# Reading a Two-Helix Binder Against a Phosphotransferase, One Mutation at a Time

The surface our binder covers is a greasy patch with a charged rim. Several target helices supply its leucine, isoleucine, methionine, valine and alanine side chains, and two nearby loops add polar and acidic groups. The target is the phosphoenolpyruvate–glycerone phosphotransferase from Clostridium, and the chain shown may be just one domain of it.

Target sequence: MISLVLLSHSKKLVQGLKELIMQMTPEIDLYMVGGTADGGIGSDYDETLKVLKEAYREEGVIVLFDLGSTYMTVDMVMDEIEEERKNKIKIIDAALVEGGVTAAVAISSGSDLETIEETLKPLKLGKI

The binder is a 69-residue minibinder that lays two helices, helix 1 and helix 2, across this patch.

Starting binder sequence: HETRQEIGERVIEKLLRLFARHRRRVEKIVRENAGASPEVLAELIAKEQRETMEELIAIMLEFKREIAQ

Structure prediction before any mutation:
């Protein structure tokens, strides 16, 4: 099963989105990172790296994020990932809420990584 | 007798249409109310957001119900 990773500068923001998604698609592998280690606003490099390694699947990983600055953190984290795994981790510039619910339905339906990338294209926001 | 994949494809199409319609409605609200106060504009957008979220929840509940069969 493809896993879904939600990244945000705010823990409360991503917790709310996770709760919405898990109510409707409880069977998917959902991971989240939000805020700093002390519960503040921002990004956590070490937690993001840890979660991406834990979320890794040969089927693939879909990564969604709230802001361009959150993307900068995950882009740096990708430098620590083994080269052969990088093409299985797709960091997608899509609207976080719209993309999250759409990706969750696609994953629950058994869509492959390439199909999910295509499905999310209409939701692109240009954050990066 | 739909497969899980067929149910998902239909639901995704509904979601994408909903989001596209929401964007167009917000753009229309902004365009048609350019002279309105920020408070009036925010209320019009909030009403549209509320309607869109209600429909989103309904579509997601439809998906949950159909894949549980």
């Amino acid at each position: 099963m493809i896993s879904l990773v939600l990244l945000s500068h705010s823990k409360k923001l991503v917790q709310g989105l996770k709760e919405l998604i898990m109510q409707m698609t409880p069977e998917i592998d959902l991971y989240m990172v939000g805020g700093t280690a002390d519960g503040g606003i921002g990004s956590d490099y070490d937690e993001t790296l840890k979660v991406l390694k834990e979320a890794y699947r040969e089927e693939g990983v879909i990564v969604l994020f709230d802001l361009g600055s959150t993307y900068m953190t995950v882009d740096m984290v990708m430098d620590e990932i083994e080269e052969e795994r990088k093409n299985k981790i797709k960091i997608i510039d899509a609207a976080l809420v719209e993309g999250g619910v759409t990706a969750a339905v696609a994953i629950s339906s058994g869509s492959d990584l390439e199909t999910i990338e295509e499905t999310l294209k209409p939701l692109k926001l240009g954050k990066i | 007798h739909e497969t899980r994949q067929e149910i998902g494809e239909r639901v995704i199409e509904k979601l994408l249409r909903l989001f596209a319609r929401h964007r167009r409605r917000v753009e229309k609200i902004v365009r048609e109310n350019a002279g309105a106060s920020p408070e009036v504009l925010a209320e019009l957008i909030a009403k549209e957001q509320r309607e869109t979220m209600e429909e989103l929840i309904a579509i997601m509940l439809e998906f949950k119900r159909e894949i549980a069969q």

Please keep one thing in mind: all the structures and binding effects here are computed predictions, and none has been measured.

In the starting model, the middle of the binder's helix 1 is greasy. V11 and I12 sit against the target's V105, with I12 also reaching T102, A106 and T119, while L16 and F19 meet the target's L123. From helix 2, M60 and F63 cover M24, T25, V101, V105 and S108 of the target. At the rim, binder R4 forms a salt bridge with target E27, and binder K64 hydrogen-bonds to the backbone of target Q23. Each step below tries a change on the current lead, which at first is this starting design.

## Step 1: E13R/Q49A/M53F

Sorry for my English, but I want to ask: after the E13R/Q49A/M53F mutation, is the predicted binding to the target going down? No, it is predicted to go up, and this triple mutant becomes the current lead. E13 is in helix 1, and Q49 and M53 are in helix 2. None of the three holds a steady contact with the target before the change. Afterwards R13 and A49 still hold none, but F53 brushes target L20. A bulky aromatic ring near a greasy leucine may help a little, though the three changes come together and we can't divide the credit.

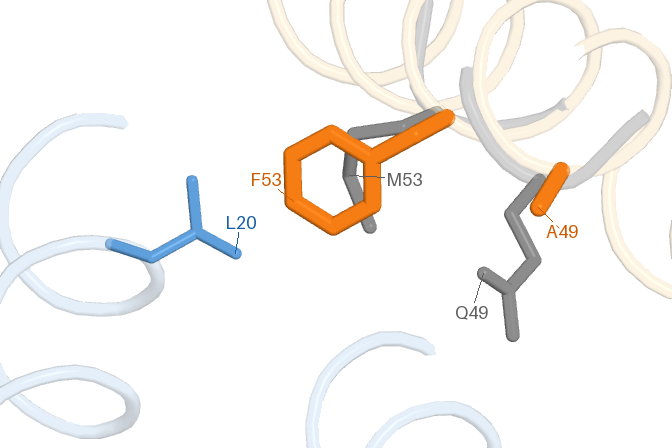
Close-up of M53F and Q49A, with the old side chains gray, the new ones orange and target residue L20 blue. Here and below, any dashes link polar atoms that lie close in one sampled model; the text goes by what most predictions agree on, which may be fewer bonds.

## Step 2: K47A

What's the effect of K47A on predicted binding to the target? Positive, and by a large margin, so A47 is carried forward. The surprise is where it sits: position 47, early in helix 2, makes no steady contact with the target either as lysine or as alanine. The mutation removes a long, positively charged side chain and leaves a small neutral one. The contacts don't explain why that should matter so much.

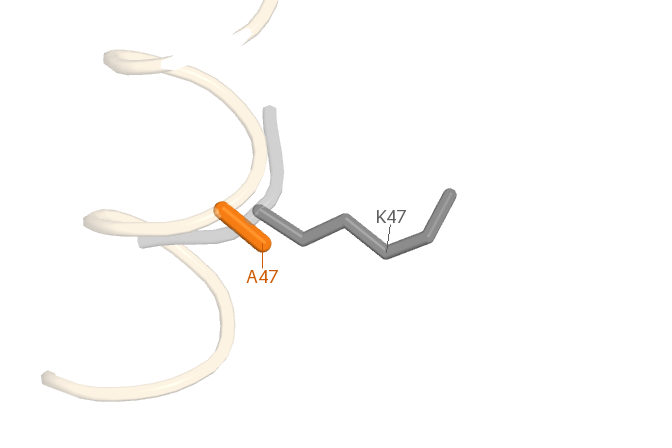
Close-up of K47A, where no target residue is close enough to be drawn.

## Step 3: A58P

How would A58P change the interaction with the target? It is expected to strengthen it, and P58 joins the current lead. This one deserves a pause, because proline is usually a poor guest in the middle of a helix, and residue 58 is well inside helix 2. Neither the alanine nor the proline touches the target steadily. What does change is on the other helix: binder R23 now hydrogen-bonds to the backbone of target K124. That new bond may contribute, but how a proline on helix 2 would bring it about is not clear.

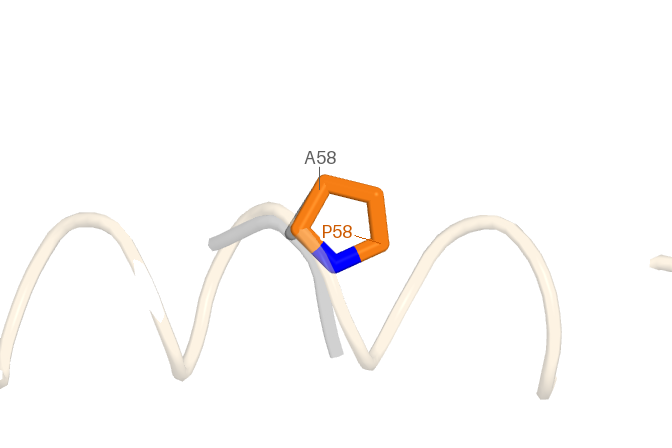
Close-up of A58P, where no target residue is close enough to be drawn.

## Step 4: Q5K/E39A/E55K

True or false: with Q5K/E39A/E55K, the binder is no longer predicted to bind the target as well as the current lead. True, it is predicted to bind far less well, and the lead stays as it was. Q5, near the start of helix 1, only grazes target S109, and K5 does the same. Positions 39 and 55, both in helix 2, have no steady contact before or after. The bond from binder R23 to the backbone of K124 disappears, which may be part of the loss. The contacts say little more, and the three mutations can't be separated.

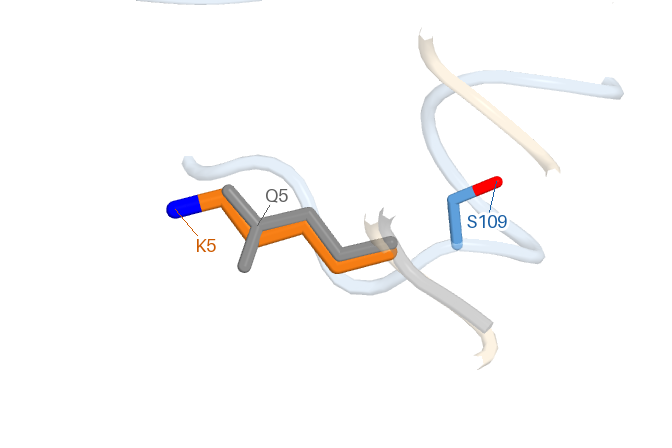
Close-up of Q5K, with target residue S109 drawn.

## Step 5: F63I

Sorry for my English again: after the F63I mutation, is the predicted binding to the target going down? Yes, it drops a long way, and F63 stays in the lead. This phenylalanine, late in helix 2, lies against target T25, V105 and S108. Isoleucine is just as greasy but smaller, and it keeps only V105. The R23 bond to the K124 backbone is lost too. The likely reason is that isoleucine is too small to cover what the ring covers.

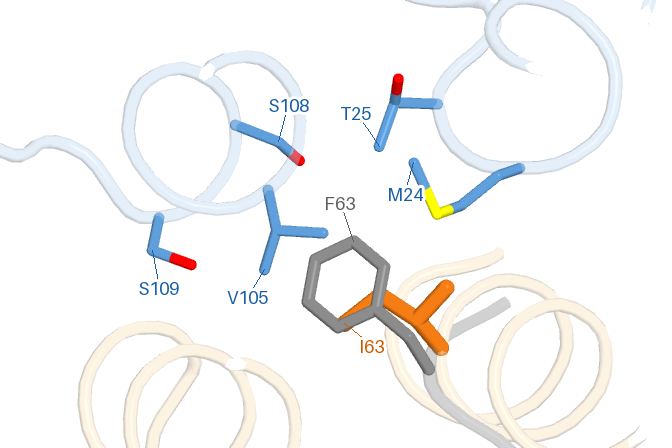
Close-up of F63I, with target residues M24, T25, V105, S108 and S109 drawn.

## Step 6: L16F

What's the effect of L16F on predicted binding to the target? Negative, so the lead keeps its leucine. L16, in the middle of helix 1, rests on target L123. The larger F16 reaches more: T102, T119 and P122 as well as L123. Around it, binder I57 gains M24 and binder M60 gains V105, but M60 gives up L20 and R23 loses its bond to the K124 backbone. It seems that the extra contact of a bigger side chain doesn't pay for what shifts elsewhere.

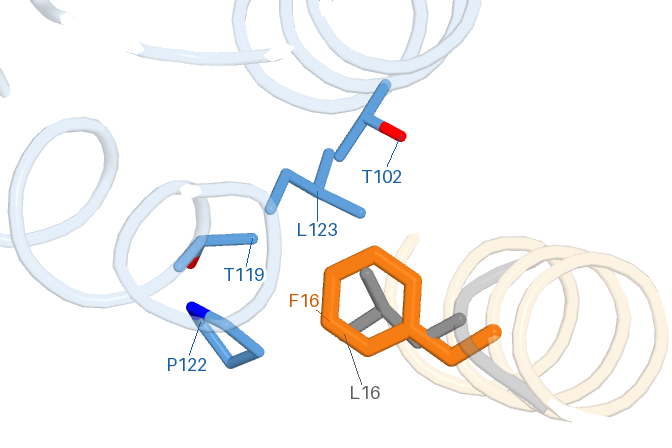
Close-up of L16F, with target residues T102, T119, P122 and L123 drawn.

## Step 7: R4L/L56Q/M60V

How would R4L/L56Q/M60V change the interaction with the target? It is predicted to weaken it greatly, and none of the three is kept. In the lead, R4 on helix 1 has a salt bridge with target E27, hydrogen bonds to S108 and its backbone, and contact with S109; L4 keeps only S109. On helix 2, L56 grazes target V101, and Q56 grazes both L20 and V101. M60 covers L20, M24 and V101, while the shorter V60 holds only M24. Losing the charge pair with E27 is a plausible cost, but the three changes share the blame.

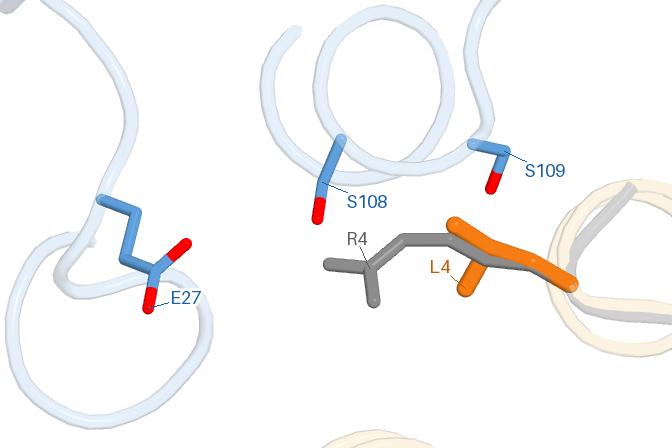
Close-up of R4L, with target residues E27, S108 and S109 drawn.

## Step 8: F19H

True or false: with F19H, the binder is no longer predicted to bind the target as well as the current lead. True, it is predicted to do much worse, and F19 remains. F19, on helix 1, lies against target E98 and L123. H19 still touches both and even adds a hydrogen bond to E98, while binder L15 gains T102 and L16 gains P122. On paper, the contact list looks richer. Perhaps a polar ring is simply a poorer partner for this greasy spot than phenylalanine, and one hydrogen bond doesn't make up for it.

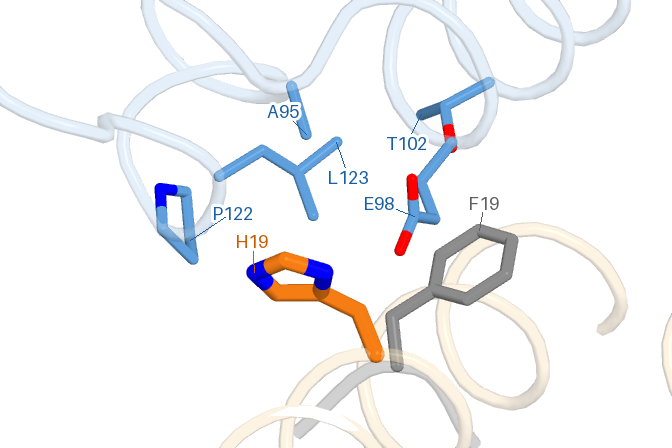
Close-up of F19H, with target residues A95, E98, T102, P122 and L123 drawn.

## Step 9: F63H

Sorry for my English, but after the F63H mutation, is the predicted binding to the target going down? Yes, it falls by a large amount, and the lead is unchanged. We are back at helix 2, where F63 touches target T25, V105 and S108. H63 is still an aromatic ring, but a smaller and more polar one, and only the V105 contact survives. So being aromatic doesn't seem to be enough here; the side chain probably has to be greasy as well.

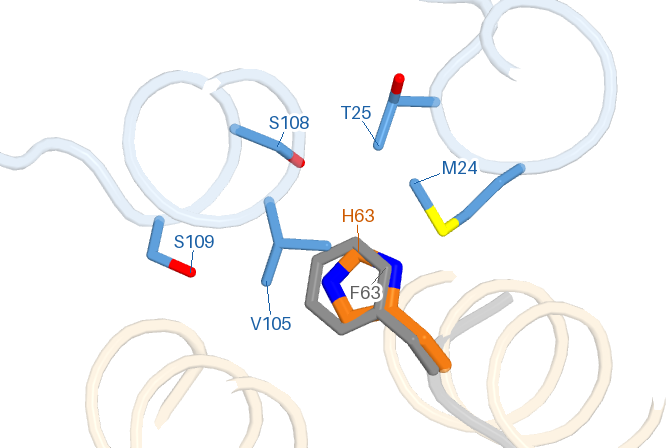
Close-up of F63H, with target residues M24, T25, V105, S108 and S109 drawn.

## Step 10: F63L

What's the effect of F63L on predicted binding to the target? Negative, and strongly so; F63 stays. Leucine is greasy, but it has no ring and less bulk. L63 lets go of target T25, V105 and S108 and settles on M24 instead. The R23 bond to the K124 backbone goes as well. As with isoleucine, the smaller side chain probably leaves part of the surface uncovered.

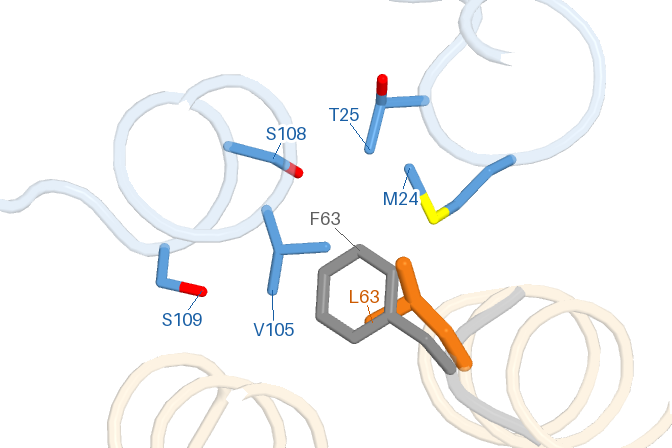
Close-up of F63L, with target residues M24, T25, V105, S108 and S109 drawn.

## Step 11: L16Y/F19I/I67V

How would L16Y/F19I/I67V change the interaction with the target? It is expected to weaken it severely, and the lead stands. On helix 1, L16 touches only target L123, while Y16 reaches T119, P122 and L123 and hydrogen-bonds to the T119 backbone. I19 keeps the E98 and L123 contacts that F19 had. Near the end of helix 2, I67 just grazes target E27 and S108, and the smaller V67 reaches neither. Elsewhere, R23 bonds to the backbone of L123, and L56 now rests on V101. The contacts mostly grow, so they don't explain the drop, and no single mutation can be blamed.

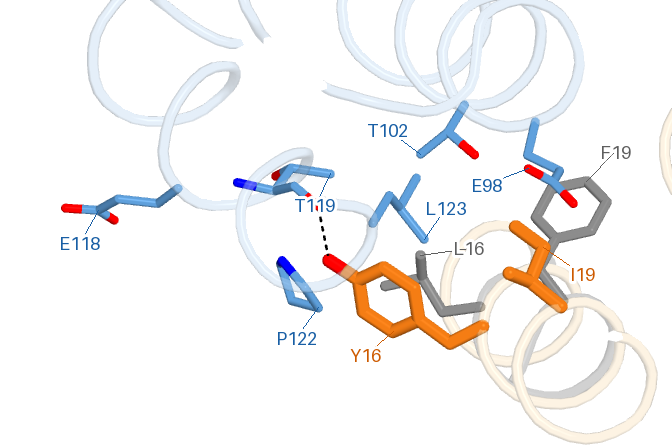
Close-up of L16Y and F19I, with target residues E98, T102, E118, T119, P122 and L123 drawn.

## Step 12: L16M

True or false: with L16M, the binder is no longer predicted to bind the target as well as the current lead. True, it is predicted to bind less well, so L16 is kept. M16 holds on to target L123 and adds P122, but R23 loses its bond to the K124 backbone. Methionine is greasy too, only longer and more flexible. The compact leucine may simply suit this place on helix 1 better.

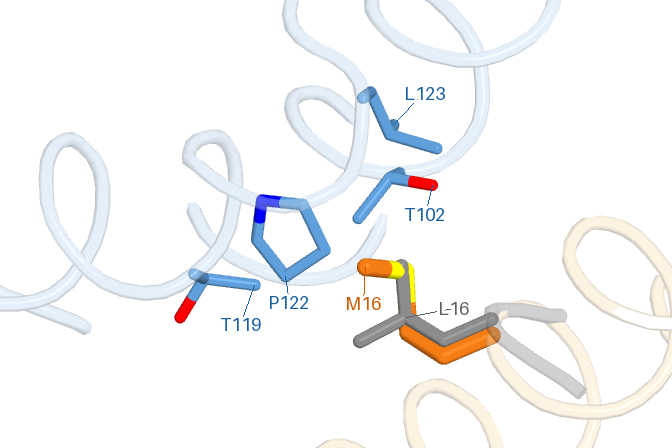
Close-up of L16M, with target residues T102, T119, P122 and L123 drawn.

## Step 13: L56E

Sorry for my English, but after the L56E mutation, is the predicted binding to the target going down? Yes, very much, and L56 stays in the lead. In helix 2, L56 lightly touches target V101. With glutamate, the model can't place the side chain reliably, so there is no new contact to read. A negative charge next to a greasy valine is likely unwelcome.

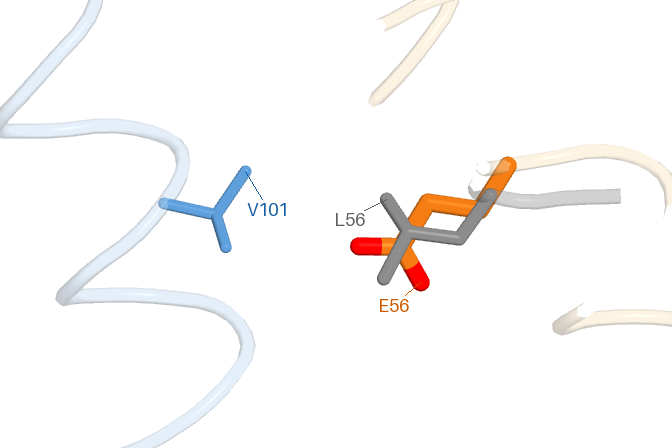
Close-up of L56E, with target residue V101 drawn.

## Step 14: L15H

What's the effect of L15H on predicted binding to the target? Negative, again by a large margin, and the lead keeps L15. This helix 1 leucine sits against target V101. H15 sits there too, and binder F19 even gains V101. Since no contact is lost, the likely problem is the kind of side chain: histidine is more polar than leucine, and valine offers it only grease.

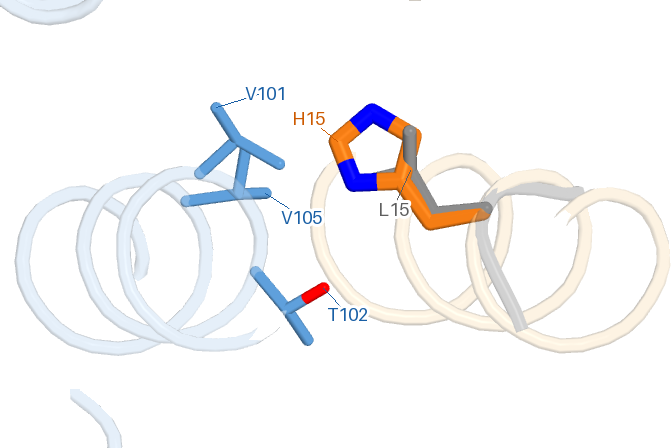
Close-up of L15H, with target residues V101, T102 and V105 drawn.

## Step 15: I67K

How would I67K change the interaction with the target? It is predicted to strengthen it, and K67 enters the current lead. Near the end of helix 2, I67 only grazes target E27 and S108. K67 forms a salt bridge with E27, hydrogen-bonds to the backbone of M24 and lies against T25. A positive charge facing an acidic residue is a sensible match, and probably a better use of this rim position than a greasy side chain.

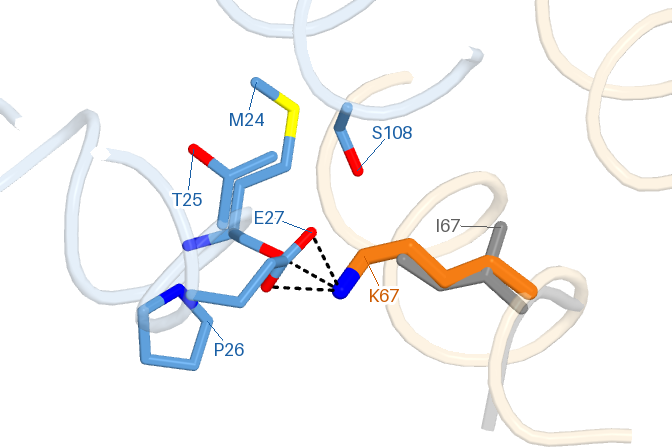
Close-up of I67K, with target residues M24, T25, P26, E27 and S108 drawn.

## Step 16: F63Q

True or false: with F63Q, the binder is no longer predicted to bind the target as well as the current lead. True, it is predicted to bind far less well, and F63 stays. In this lead, F63 covers target M24, T25, V105 and S108. Q63 gives all of that up for a hydrogen bond to S109. Its neighbor K67 also loses the M24 backbone bond and the T25 contact. One polar bond probably can't replace a broad greasy surface.

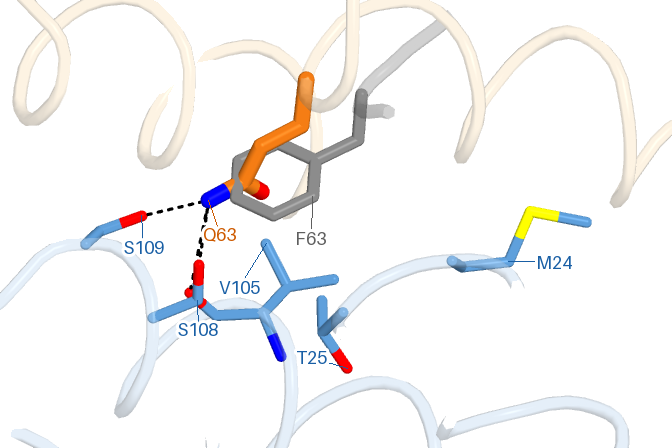
Close-up of F63Q, with target residues M24, T25, V105, S108 and S109 drawn.

## Step 17: K64E

Sorry for my English, but after the K64E mutation, is the predicted binding to the target going down? Yes, it goes down, and K64 is kept. On helix 2, K64 hydrogen-bonds to the backbone of target Q23 and lies against Q23 and M24. E64, with the opposite charge, keeps only M24, and binder K67 loses T25. The lost hydrogen bond is the likeliest cost.

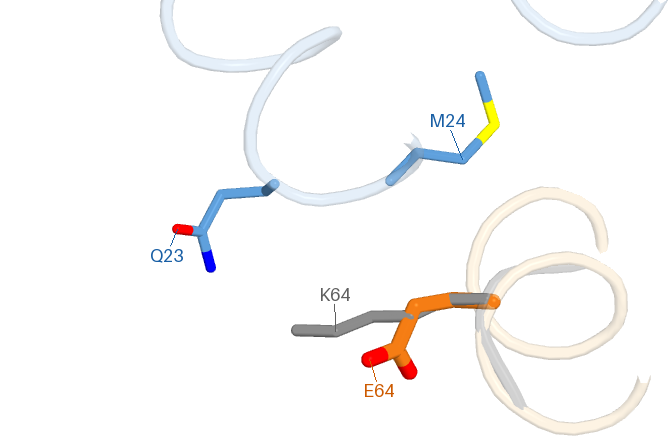
Close-up of K64E, with target residues Q23 and M24 drawn.

## Step 18: Q5L/F19L/F63Y

What's the effect of Q5L/F19L/F63Y on predicted binding to the target? Negative, and heavily so; the lead doesn't move. In the lead, Q5 grazes target S109, F19 covers E98 and L123, and F63 covers M24, T25, V105 and S108. After the change, the model can't place any of the three new side chains with confidence. Two large greasy contacts are disturbed at once, so we can't say which mutation does the most harm.

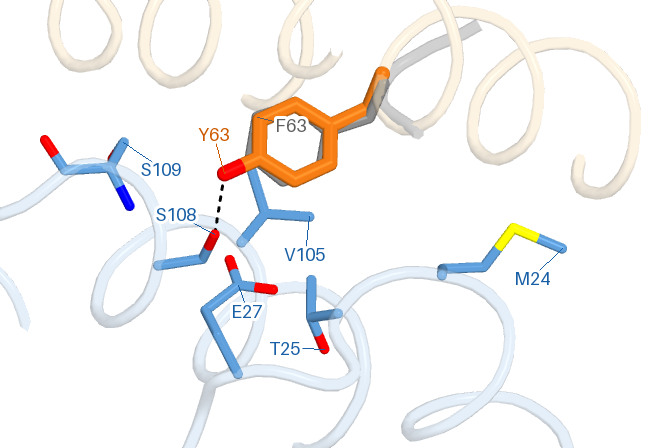
Close-up of F63Y, with target residues M24, T25, E27, V105, S108 and S109 drawn.

## The design we end with

The best design is the lead from step 15, which joins E13R, Q49A, M53F, K47A, A58P and I67K. It is predicted to bind far better than the starting design.

Final binder sequence: HETRQEIGERVIRKLLRLFARHRRRVEKIVRENAGASPEVLAELIAAEARETFEELIPIMLEFKREKAQ

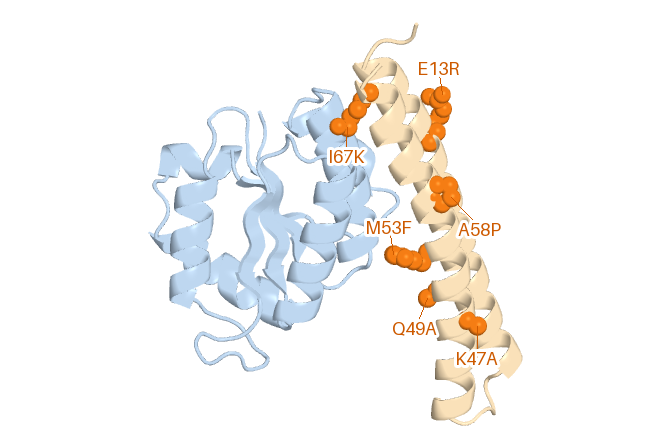
The whole final complex, with the target pale blue, the binder pale orange and the side chains that differ from the start shown as orange spheres.

## What this target wants from a binder

The predictions favor a large, greasy aromatic side chain at position 63 of the binder, over target M24, T25, V105 and S108. Isoleucine, leucine, histidine and glutamine each do much worse there, and tyrosine fails too, though only alongside other changes. Position 19, facing target E98 and L123, also favors phenylalanine: histidine is much worse alone, while isoleucine and leucine appear only in losing groups.

Along the rest of the greasy center, leucine is favored at 15, 16 and 56. At 16, phenylalanine and methionine touch more of the target yet are predicted to bind less well, so a longer contact list is no promise of a better binder. Histidine at 15 and glutamate at 56 suggest keeping polar and charged groups away from target V101. M60 probably helps as a long greasy side chain, but its only replacement comes in a group.

At the rim, the predictions favor positive charge. K67 pairs with target E27, and K64 holds the backbone of Q23. R4 also pairs with E27, though its loss is tested only together with other changes. R23's bond to the K124 backbone looks useful, but several weaker designs seem to keep it, so it isn't enough alone.

Finally, K47A and A58P are predicted to help without touching the target at all. Positions away from the interface are worth testing, even when the contacts can't tell us why.